Editing an antibody against Arabidopsis self-incompatibility protein S1

The surface this antibody covers on the Arabidopsis plant self-incompatibility protein S1 is a patch of strands and adjoining loops, where hydrophobic side chains lie among charged ones. The binder is an Fv, made of a heavy-chain and a light-chain variable domain. Every structure and every effect on binding described here is computed, not measured.

Target sequence: MNRFLFFISFIAIYSRVNEACEKNEIVIINDLGPGRILQYHCRYPKKDFGVQYLNFDAIKTIQLRDEGFNITKWHCLLKHGLNMRYHKDILVYSQNTRAPQCGQVRVWTARLGMIWFKASYDVPSGRSLYWDY

Starting design: VH: EVQLQQSGPELVKPGASVKISCKASGYNFFLSKIHWVKQSHGKSLEWVGYTAWYNGATGYNQKFKSKATLTLDNSSRTAYMELRSLTSEDSAVYYCVRLVVDDSDKEYIYWGQGTTLTVSS VL: DIKMTQSPSSMYASLGERVTITCKASQGVLNYLSWFQQKPGKSPKTLIYRASNLDDGVPSRFSGSGSGQDYSLTISSLEYEDMGIYYCLQRYGEPQTFGAGTKLELK

Predicted starting complex, target first:
Amino acid sequence: MNRFLFFISFIAIYSRVNEACEKNEIVIINDLGPGRILQYHCRYPKKDFGVQYLNFDAIKTIQLRDEGFNITKWHCLLKHGLNMRYHKDILVYSQNTRAPQCGQVRVWTARLGMIWFKASYDVPSGRSLYWDY
Amino acid sequence: EVQLQQSGPELVKPGASVKISCKASGYNFFLSKIHWVKQSHGKSLEWVGYTAWYNGATGYNQKFKSKATLTLDNSSRTAYMELRSLTSEDSAVYYCVRLVVDDSDKEYIYWGQGTTLTVSS
Amino acid sequence: DIKMTQSPSSMYASLGERVTITCKASQGVLNYLSWFQQKPGKSPKTLIYRASNLDDGVPSRFSGSGSGQDYSLTISSLEYEDMGIYYCLQRYGEPQTFGAGTKLELK
């Protein structure tokens, strides 16, 4: 057997597996009600995206890939209400292993009473976080 | 391009139930709300309610809360509206409507082709 | 429920004529108002969202305006394909509510 042909086949297979890794997503949804604005401020260690605003019903989708040797962590500070009095700083995405994760989804829904979280679209139940104020 | 494919026409007897389906296609359907709208014989439109793919929330027009049940099946990308205890007043065309709003407040609104329900004795 | 009073209920207009259709809400709807066109035997088609934004692929002769409780749809120069029924919808309040419709016919 030709070792060179085996080596080329291995590289080709490896490349195809890597190309199939879907980006991870952070999804932020304003479900506060009409006329109520959600402020969000997302960052990770290398980048700060500044203060952003999301109107009722609007959806922000952030796509990302895990870095191979770094543990990827994203935080978003969410605020709403008069003078932005309701707030919560949330670890919205975390790489749980040193191997890059693929196709992970993190859905954060801002509601008047609390913030809902789902780790997947298929999960019927989610977690709730209370606003700080 | 996003499309909604609704189930075909239904002819049913009073007192029965019917389940109308709305299959979504296209990228990012999980970011959608699916609304249901009743149109009585070429006349006014009435909002029945919605379901949201992304958080499983539902909302109903109180007028329809005892009549309709709205559900989702993520694996088949299909929304359902079940109508129960049918009467002739339930005869109408029923639409599903996909709504997505992006972070620039642009609205993506797509209407299904409609499902005609006829309730006849 | 927020009542949407749409006017007129029907009208005749000539090709090239400027047409205006109005909706009045029973309370302010913060521009959460859409306009739809429906042709016979077809599903509704979105024209305007958020009071004044033209949906993709809608001809520029269509425009929306208004705020608070009072909203209008204008066709600057009527064309043959504009015949049909026009509806407004508010999605500020729950339940969402439609206007009764305006049937637009060629004179």
């Amino acid at each position: 057997m030709n070792r060179f042909l085996f080596f080329i086949s291995f590289i080709a297979i490896y490349s195809r597996v890597n190309e199939a890794c879907e980006k991870n997503e952070i999804v932020i949804i304003n479900d506060l009600g009409p006329g109520r604005i959600l402020q969000y401020h997302c960052r990770y260690p290398k980048k700060d995206f500044g203060v952003q605003y999301l109107n009722f019903d609007a959806i922000k989708t952030i796509q990302l890939r895990d870095e191979g040797f770094n543990i990827t962590k994203w935080h978003c500070l969410l605020k709403h209400g008069l003078n932005m009095r309701y707030h919560k700083d949330i670890l919205v995405y975390s790489q749980n292993t040193r191997a890059p994760q693929c196709g992970q989804v993190r859905v954060w829904t801002a509601r008047l009473g609390m913030i809902w979280f789902k780790a997947s679209y298929d999960v019927p139940s989610g977690r709730s976080l209370y606003w700080d104020y | 391009e996003v499309q909604l494919q609704q189930s075909g026409p239904e002819l049913v007897k009073p007192g029965a139930s019917v389940k109308i389906s709305c299959k979504a296609s296209g990228y990012n359907f999980f970011l959608s709300k699916i609304h249901w709208v009743k149109q009585s014989h070429g006349k006014s439109l009435e909002w029945v309610g919605y379901t949201a793919w992304y958080n499983g929330a539902t909302g109903y027009n109180q007028k329809f809360k005892s009549k309709a049940t709205l559900t989702l099946d993520n694996s088949s990308r299909t929304a359902y509206m079940e109508l129960r205890s049918l009467t002739s007043e339930d005869s109408a065309v029923y639409y599903c409507v996909r709504l997505v709003v992006d972070d620039s407040d642009k609205e993506y609104i797509y209407w299904g082709q409609g499902t005609t329900l006829t309730v006849s004795s | 429920d927020i009542k949407m009073t749409q006017s007129p209920s029907s009208m005749y207009a000539s090709l090239g004529e400027r047409v205006t259709i109005t909706c009045k809400a029973s309370q302010g709807v913060l521009n959460y108002l859409s306009w739809f066109q429906q042709k016979p035997g077809k599903s509704p088609k979105t024209l305007i969202y958020r009071a004044s934004n033209l949906d993709d692929g809608v001809p520029s002769r269509f425009s929306g305006s208004g705020s608070g409780q009072d909203y209008s749809l204008t066709i600057s120069s009527l064309e043959y394909e504009d015949m049909g029924i026009y509806y407004c919808l508010q999605r500020y309040g729950e339940p969402q509510t439609f206007g009764a419709g305006t049937k637009l016919e060629l004179k």

Numbering is sequential along each chain. At the start, heavy-chain CDR-H3 makes backbone hydrogen bonds with the target strand at Ile59, while heavy-chain Lys33 and light-chain Arg91 form salt bridges with target Asp57. Each variant is made from the running best, initially the starting design.

1. Would the antibody bind better or worse after heavy-chain D103A? Prediction: Better. In CDR-H3, Asp103 forms a salt bridge with target Lys60. Alanine gives that up but still rests against Lys60 and keeps the backbone hydrogen bond with target Ile59, while heavy-chain Leu31 gains contact with target Tyr121. Perhaps the salt bridge does not repay the cost of drawing a charged group partly out of water. The edit is carried forward.

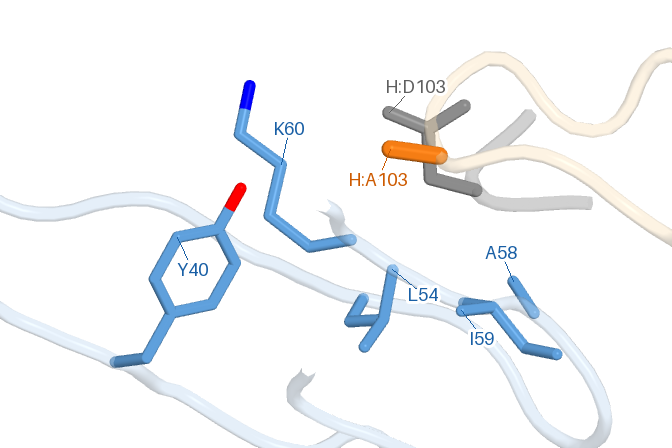
Heavy-chain D103A, with the old side chain in gray, the new one in orange, and target residues including Ala58, Ile59 and Lys60 in blue. Each close-up shows one of several predicted models, with close polar atoms joined by dashes; the discussion ignores those that don't recur across predictions.

2. Is it correct to say that the variant with heavy-chain F29V, L31Y and Y108D outperforms the running best? Prediction: No, its computed binding is on par. In CDR-H1, Leu31 lies against target Val27 and Tyr121. Tyrosine instead meets target Glu25 and Thr61 and hydrogen-bonds to Glu25, and heavy-chain Asn74 gains a hydrogen bond to target Asp122. The other two edited positions make no lasting target contact before or after. Gains and losses may cancel, and the edits are dropped.

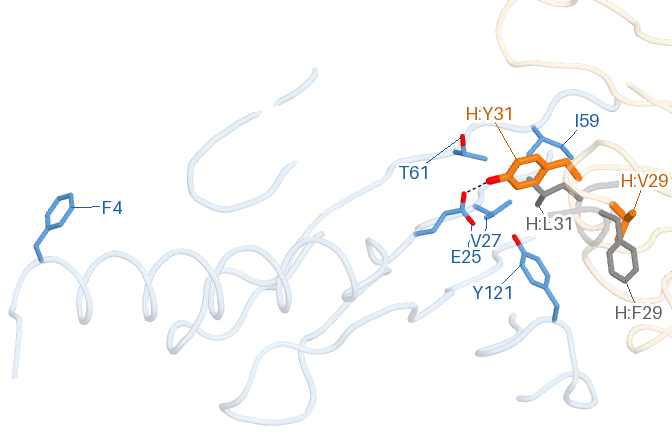
Heavy-chain L31Y and F29V, with target Glu25, Val27, Thr61 and Tyr121.

3. Do heavy-chain Y27W and R98N make the antibody stickier to the target? Prediction: No, it is expected to be about equally sticky. Tyr27 in CDR-H1 only grazes target Phe4, and tryptophan finds no stable partner. Position 98 in CDR-H3 stays off the target with either side chain, so little seems to be at stake. Neither edit is kept.

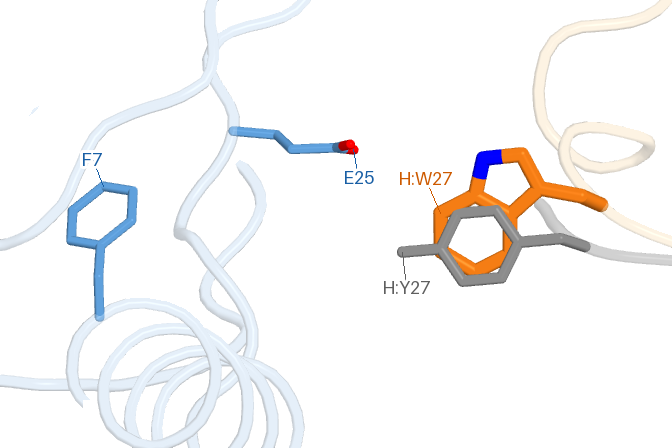
Heavy-chain Y27W, with target Phe7 and Glu25.

4. Is heavy-chain Y27H an upgrade over the running best? Prediction: No, it is a sideways move in modelled binding. Histidine also loses the faint touch on target Phe4. With both a larger and a smaller ring tolerated, this position appears to contribute little, and Tyr27 stays.

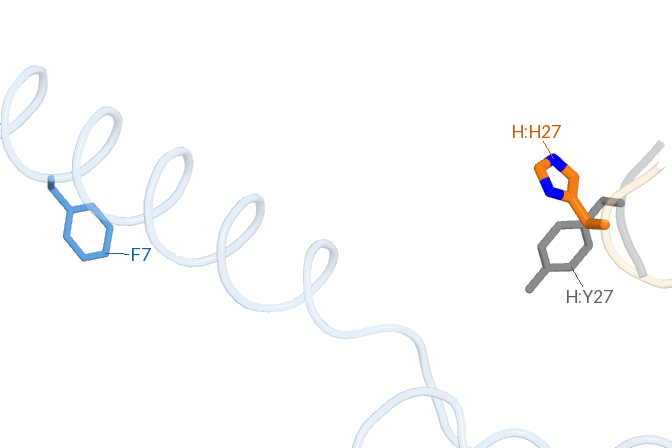
Heavy-chain Y27H, with target Phe7.

5. Would the antibody bind better or worse after heavy-chain N55S and A57F? Prediction: Better. Both edits sit in CDR-H2. Asn55 leans on target Trp116, whereas Ser55 hydrogen-bonds to it through the serine's backbone. Ala57 has no regular partner, but phenylalanine reaches target Arg111, Met114 and Trp116. An aromatic ring suits methionine, tryptophan and the flat face of arginine, so this added packing is a plausible cause, although the two edits are not tested separately. Both are carried forward.

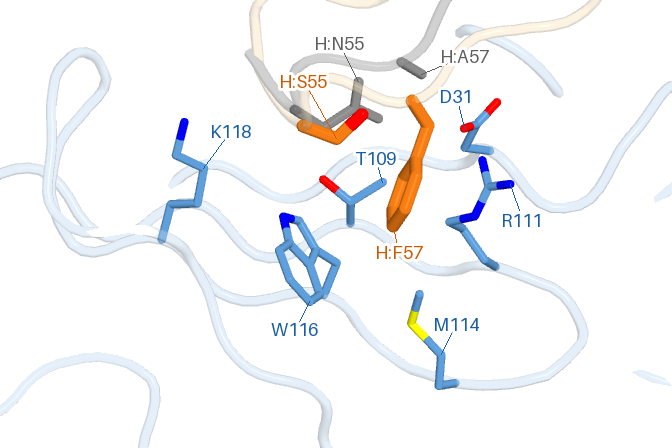
Heavy-chain N55S and A57F, with target Arg111, Met114 and Trp116.

6. Is it correct to say that the variant with heavy-chain L31H and V101E outperforms the running best? Prediction: No, it is expected to underperform. His31 exchanges leucine's contact with target Val27 for Ile59 and adds a hydrogen bond to target Tyr121. In CDR-H3, Glu101 keeps valine's packing against target Asp57 and Ala58 and its backbone bond with Ile59. Elsewhere, light-chain Tyr32 gains a hydrogen bond to the backbone of target Gly35, and heavy-chain Asp105 stops packing against target Asn55. Setting a negative charge beside Asp57 may be the cost, but the histidine could share the blame. Both edits are dropped.

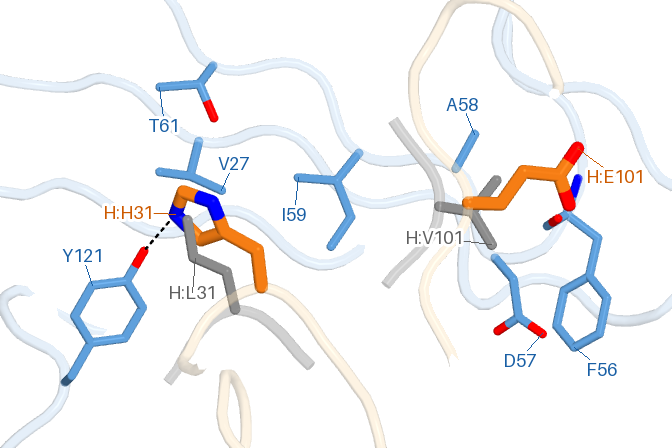
Heavy-chain L31H and V101E, with target Val27, Asp57, Ala58, Ile59 and Tyr121.

7. Does heavy-chain K33R make the antibody stickier? Prediction: No, it is modelled as about equally sticky. Lys33 in CDR-H1 now forms salt bridges with target Asp31 and Asp57, and arginine makes the same pairings. This acidic spot appears to accept either positive side chain. Lysine stays.

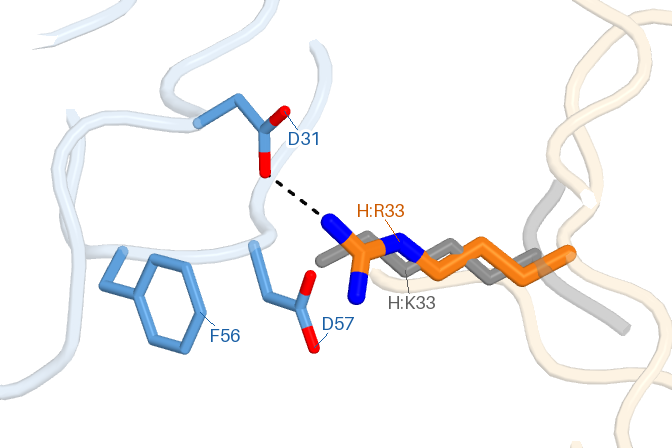
Heavy-chain K33R, with target Asp31, Phe56 and Asp57.

8. Are heavy-chain F30H and V100R, together with light-chain Q96L, an upgrade over the running best? Prediction: Yes, they are an upgrade in computed binding. His30 in CDR-H1 sits against target Tyr121, as phenylalanine does. Neither position 100 in CDR-H3 nor position 96 in CDR-L3 holds a target contact before or after. The only new contact is between heavy-chain Leu31 and target Thr61, so the gain is largely unexplained and cannot be assigned to one edit. All three are carried forward.

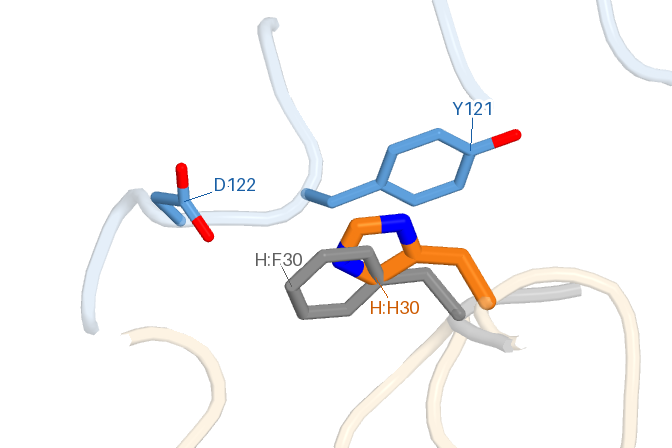
Heavy-chain F30H, with target Tyr121 and Asp122.

9. Would the antibody bind better or worse after heavy-chain S55G and light-chain R91E? Prediction: Far worse. In CDR-L3, Glu91 loses arginine's salt bridge with target Asp57 and finds no replacement. Gly55 loses the hydrogen bond to target Trp116 and merely brushes target Lys118, while heavy-chain Phe57 shifts from target Met114 to Thr109. Charge reversal near an acidic patch is a likely cause, though glycine may also loosen CDR-H2. Neither edit is kept.

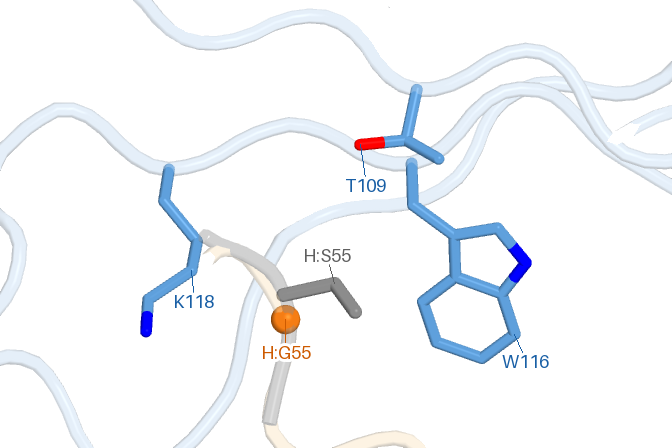
Heavy-chain S55G, with target Thr109, Trp116 and Lys118.

10. Is it correct to say that the variant with heavy-chain H30R and D105G outperforms the running best? Prediction: No, it underperforms in modelled binding. Arg30 keeps the contact with target Tyr121 and adds a salt bridge to target Asp122. In CDR-H3, however, Asp105 both packs against and hydrogen-bonds to target Asn55, which glycine hardly reaches. Heavy-chain Phe57 also loses target Met114. These losses may outweigh the new salt bridge, and the edits are dropped.

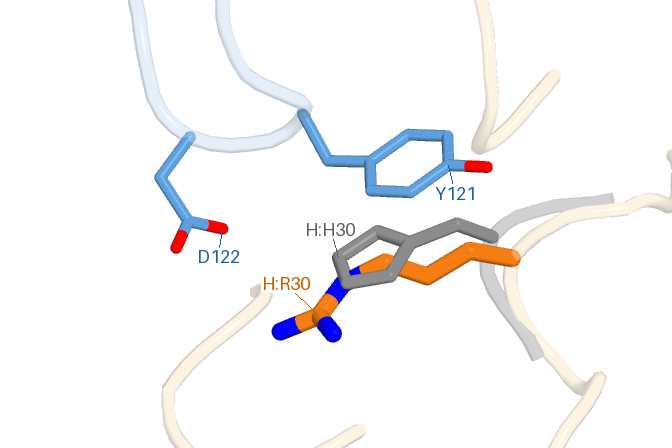
Heavy-chain H30R, with target Tyr121 and Asp122.

11. Do heavy-chain L31Y, S32D and Y50I make the antibody stickier? Prediction: No, it is expected to be much less sticky. Leu31 now touches target Ile59, Thr61 and Tyr121. Tyrosine trades Ile59 for target Val27 and hydrogen-bonds to target Glu25. Asp32 in CDR-H1 loses serine's glancing contact with target Ile59, and Ile50 in CDR-H2 loses tyrosine's with target Arg111. Since L31Y is tolerated in variant 2, on an earlier design, the other edits may be disturbing the loops, but the contacts do not explain so large a drop. None is kept.

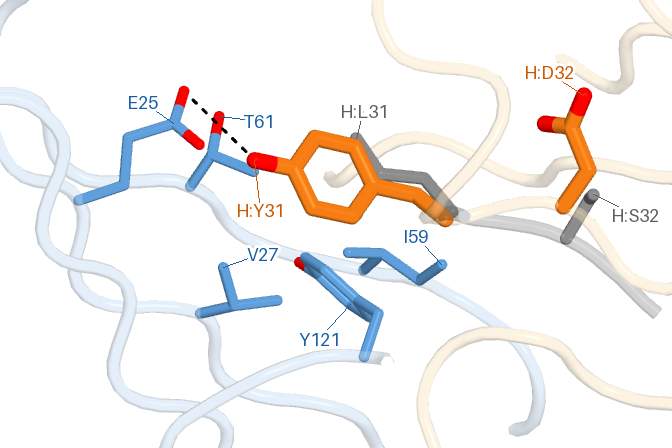
Heavy-chain L31Y and S32D, with target Glu25, Val27, Ile59, Thr61 and Tyr121.

12. Are heavy-chain S32R and A103G, together with light-chain Y32R, an upgrade? Prediction: No, they are a large downgrade in computed binding. In CDR-L1, Tyr32 lies against target Pro34 and Phe56, whereas arginine only skims target Asn55. Gly103 keeps the backbone bond with target Ile59 but no longer packs against Lys60, and heavy-chain Arg32 loses serine's slight contact with Ile59. Heavy-chain Leu31 also parts from target Ile59 and Thr61, and heavy-chain Asn74 loses its hydrogen bond to the backbone of target Tyr121. The interface seems to loosen in several places at once, and all three edits are dropped.

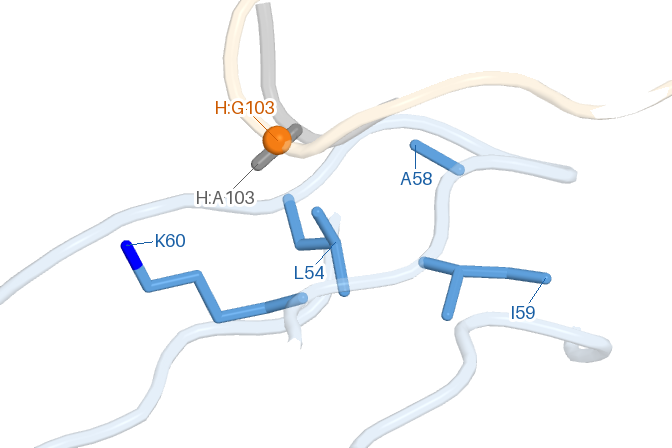
Heavy-chain A103G, with target Leu54, Ala58, Ile59 and Lys60.

13. Would the antibody bind better or worse after heavy-chain L31W? Prediction: Worse. Tryptophan keeps target Thr61, reaches Glu25 and hydrogen-bonds to Tyr121, but gives up leucine's packing against target Ile59 and Tyr121. The backbone of heavy-chain Ser55 gains a hydrogen bond to target Ser125, while heavy-chain Phe57 loses target Met114. This lone edit suggests that the double ring fits the site less well than leucine, despite the extra hydrogen bonds. Leu31 stays.

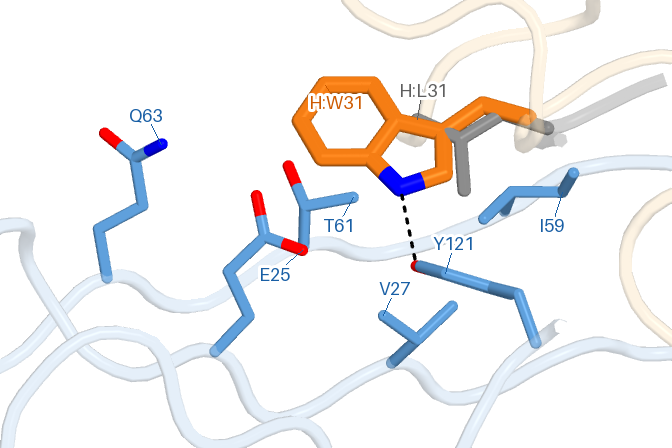
Heavy-chain L31W, with target Glu25, Ile59, Thr61 and Tyr121.

14. Is it correct to say that the variant with heavy-chain F57S and D105N outperforms the running best? Prediction: No, it is expected to bind less well. Ser57 loses all of the ring's packing against target Arg111, Met114 and Trp116. Asn105 still touches target Asn55 but lacks aspartate's hydrogen bond, and heavy-chain Lys33 loses its salt bridge with target Asp31. A cost for removing the ring would agree with variant 5, though again two edits arrive together. Neither is kept.

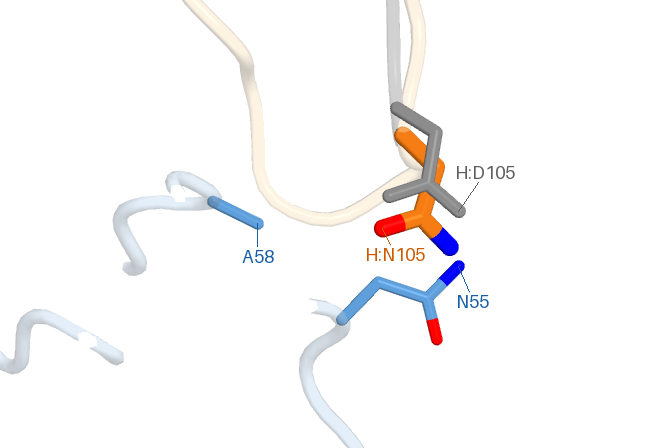
Heavy-chain D105N, with target Asn55 and Ala58.

15. Do heavy-chain V101F and light-chain R91M and Y92W make the antibody stickier? Prediction: No, it is modelled as far less sticky. Phe101 retains valine's contacts, and Trp92 in CDR-L3 adds target Gly35 to tyrosine's contact with target Pro34. Uncharged Met91 cannot form the salt bridge with target Asp57, and heavy-chain Leu31 loses target Thr61. As in variant 9, removing light-chain Arg91 accompanies a large drop, which points to that bridge without clearing the bulkier rings. The edits are dropped.

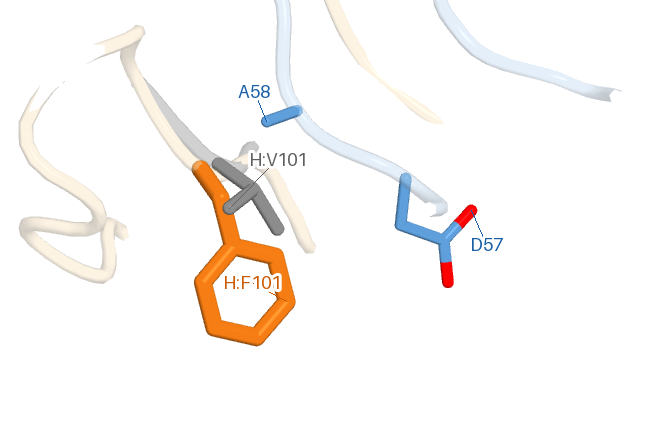
Heavy-chain V101F, with target Asp57 and Ala58.

16. Is heavy-chain D105S an upgrade over the running best? Prediction: No, it is a sideways move in computed binding. Serine loses aspartate's packing against target Asn55 but keeps a hydrogen bond to it. Glycine and asparagine both lack that bond in variants that fare worse, so it may matter more than the negative charge. Asp105 stays.

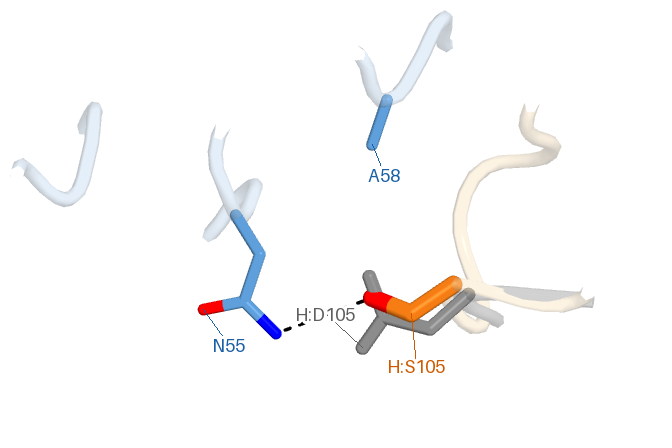
Heavy-chain D105S, with target Asn55 and Ala58.

The overall best is variant 8, which carries heavy-chain F30H, N55S, A57F, V100R and D103A and light-chain Q96L. It is predicted to bind far better than the starting design, and its interface is modelled with confidence.

Final design: VH: EVQLQQSGPELVKPGASVKISCKASGYNFHLSKIHWVKQSHGKSLEWVGYTAWYSGFTGYNQKFKSKATLTLDNSSRTAYMELRSLTSEDSAVYYCVRLRVDASDKEYIYWGQGTTLTVSS VL: DIKMTQSPSSMYASLGERVTITCKASQGVLNYLSWFQQKPGKSPKTLIYRASNLDDGVPSRFSGSGSGQDYSLTISSLEYEDMGIYYCLQRYGEPLTFGAGTKLELK

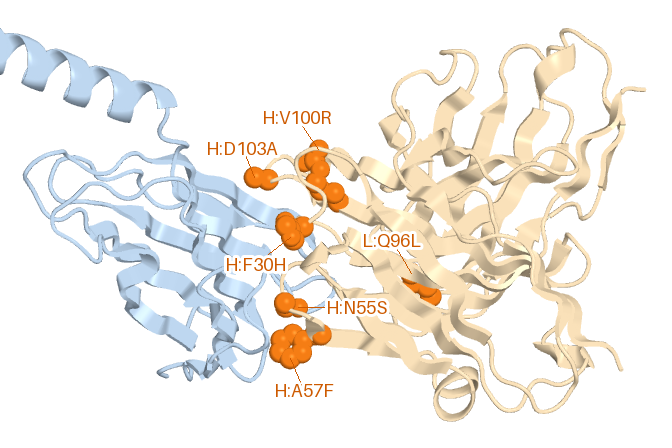
The whole final complex, with the target in pale blue, the antibody in pale orange, and side chains that differ from the start as orange spheres.

The predictions favor a binder that pairs its backbone with target Ile59, using compact, uncharged residues such as heavy-chain Val101 and Ala103. Beside that strand, they favor positive charge: lysine or arginine at heavy-chain 33 for target Asp31 and Asp57, and light-chain Arg91 for Asp57.

Around this core, they favor nonpolar and aromatic packing. Heavy-chain Leu31 covers target Ile59, Thr61 and Tyr121, heavy-chain Tyr54 covers target Ile29 and Ile59, and heavy-chain Phe57 covers target Arg111, Met114 and Trp116. A ring at heavy-chain 30 meets target Tyr121, and light-chain Tyr32 and Tyr92 meet target Pro34. Hydrogen bonds complete the interface, from heavy-chain Ser55 to target Trp116, from heavy-chain Asn74 to target Tyr121, and from aspartate or serine at heavy-chain 105 to target Asn55.

The predictions disfavor tryptophan at heavy-chain 31. Less certainly, because the edits come in groups, they also disfavor acidic side chains near target Asp57, the loss of light-chain Arg91 or of the rings at heavy-chain 57 and light-chain 32, and glycine at positions that touch the target.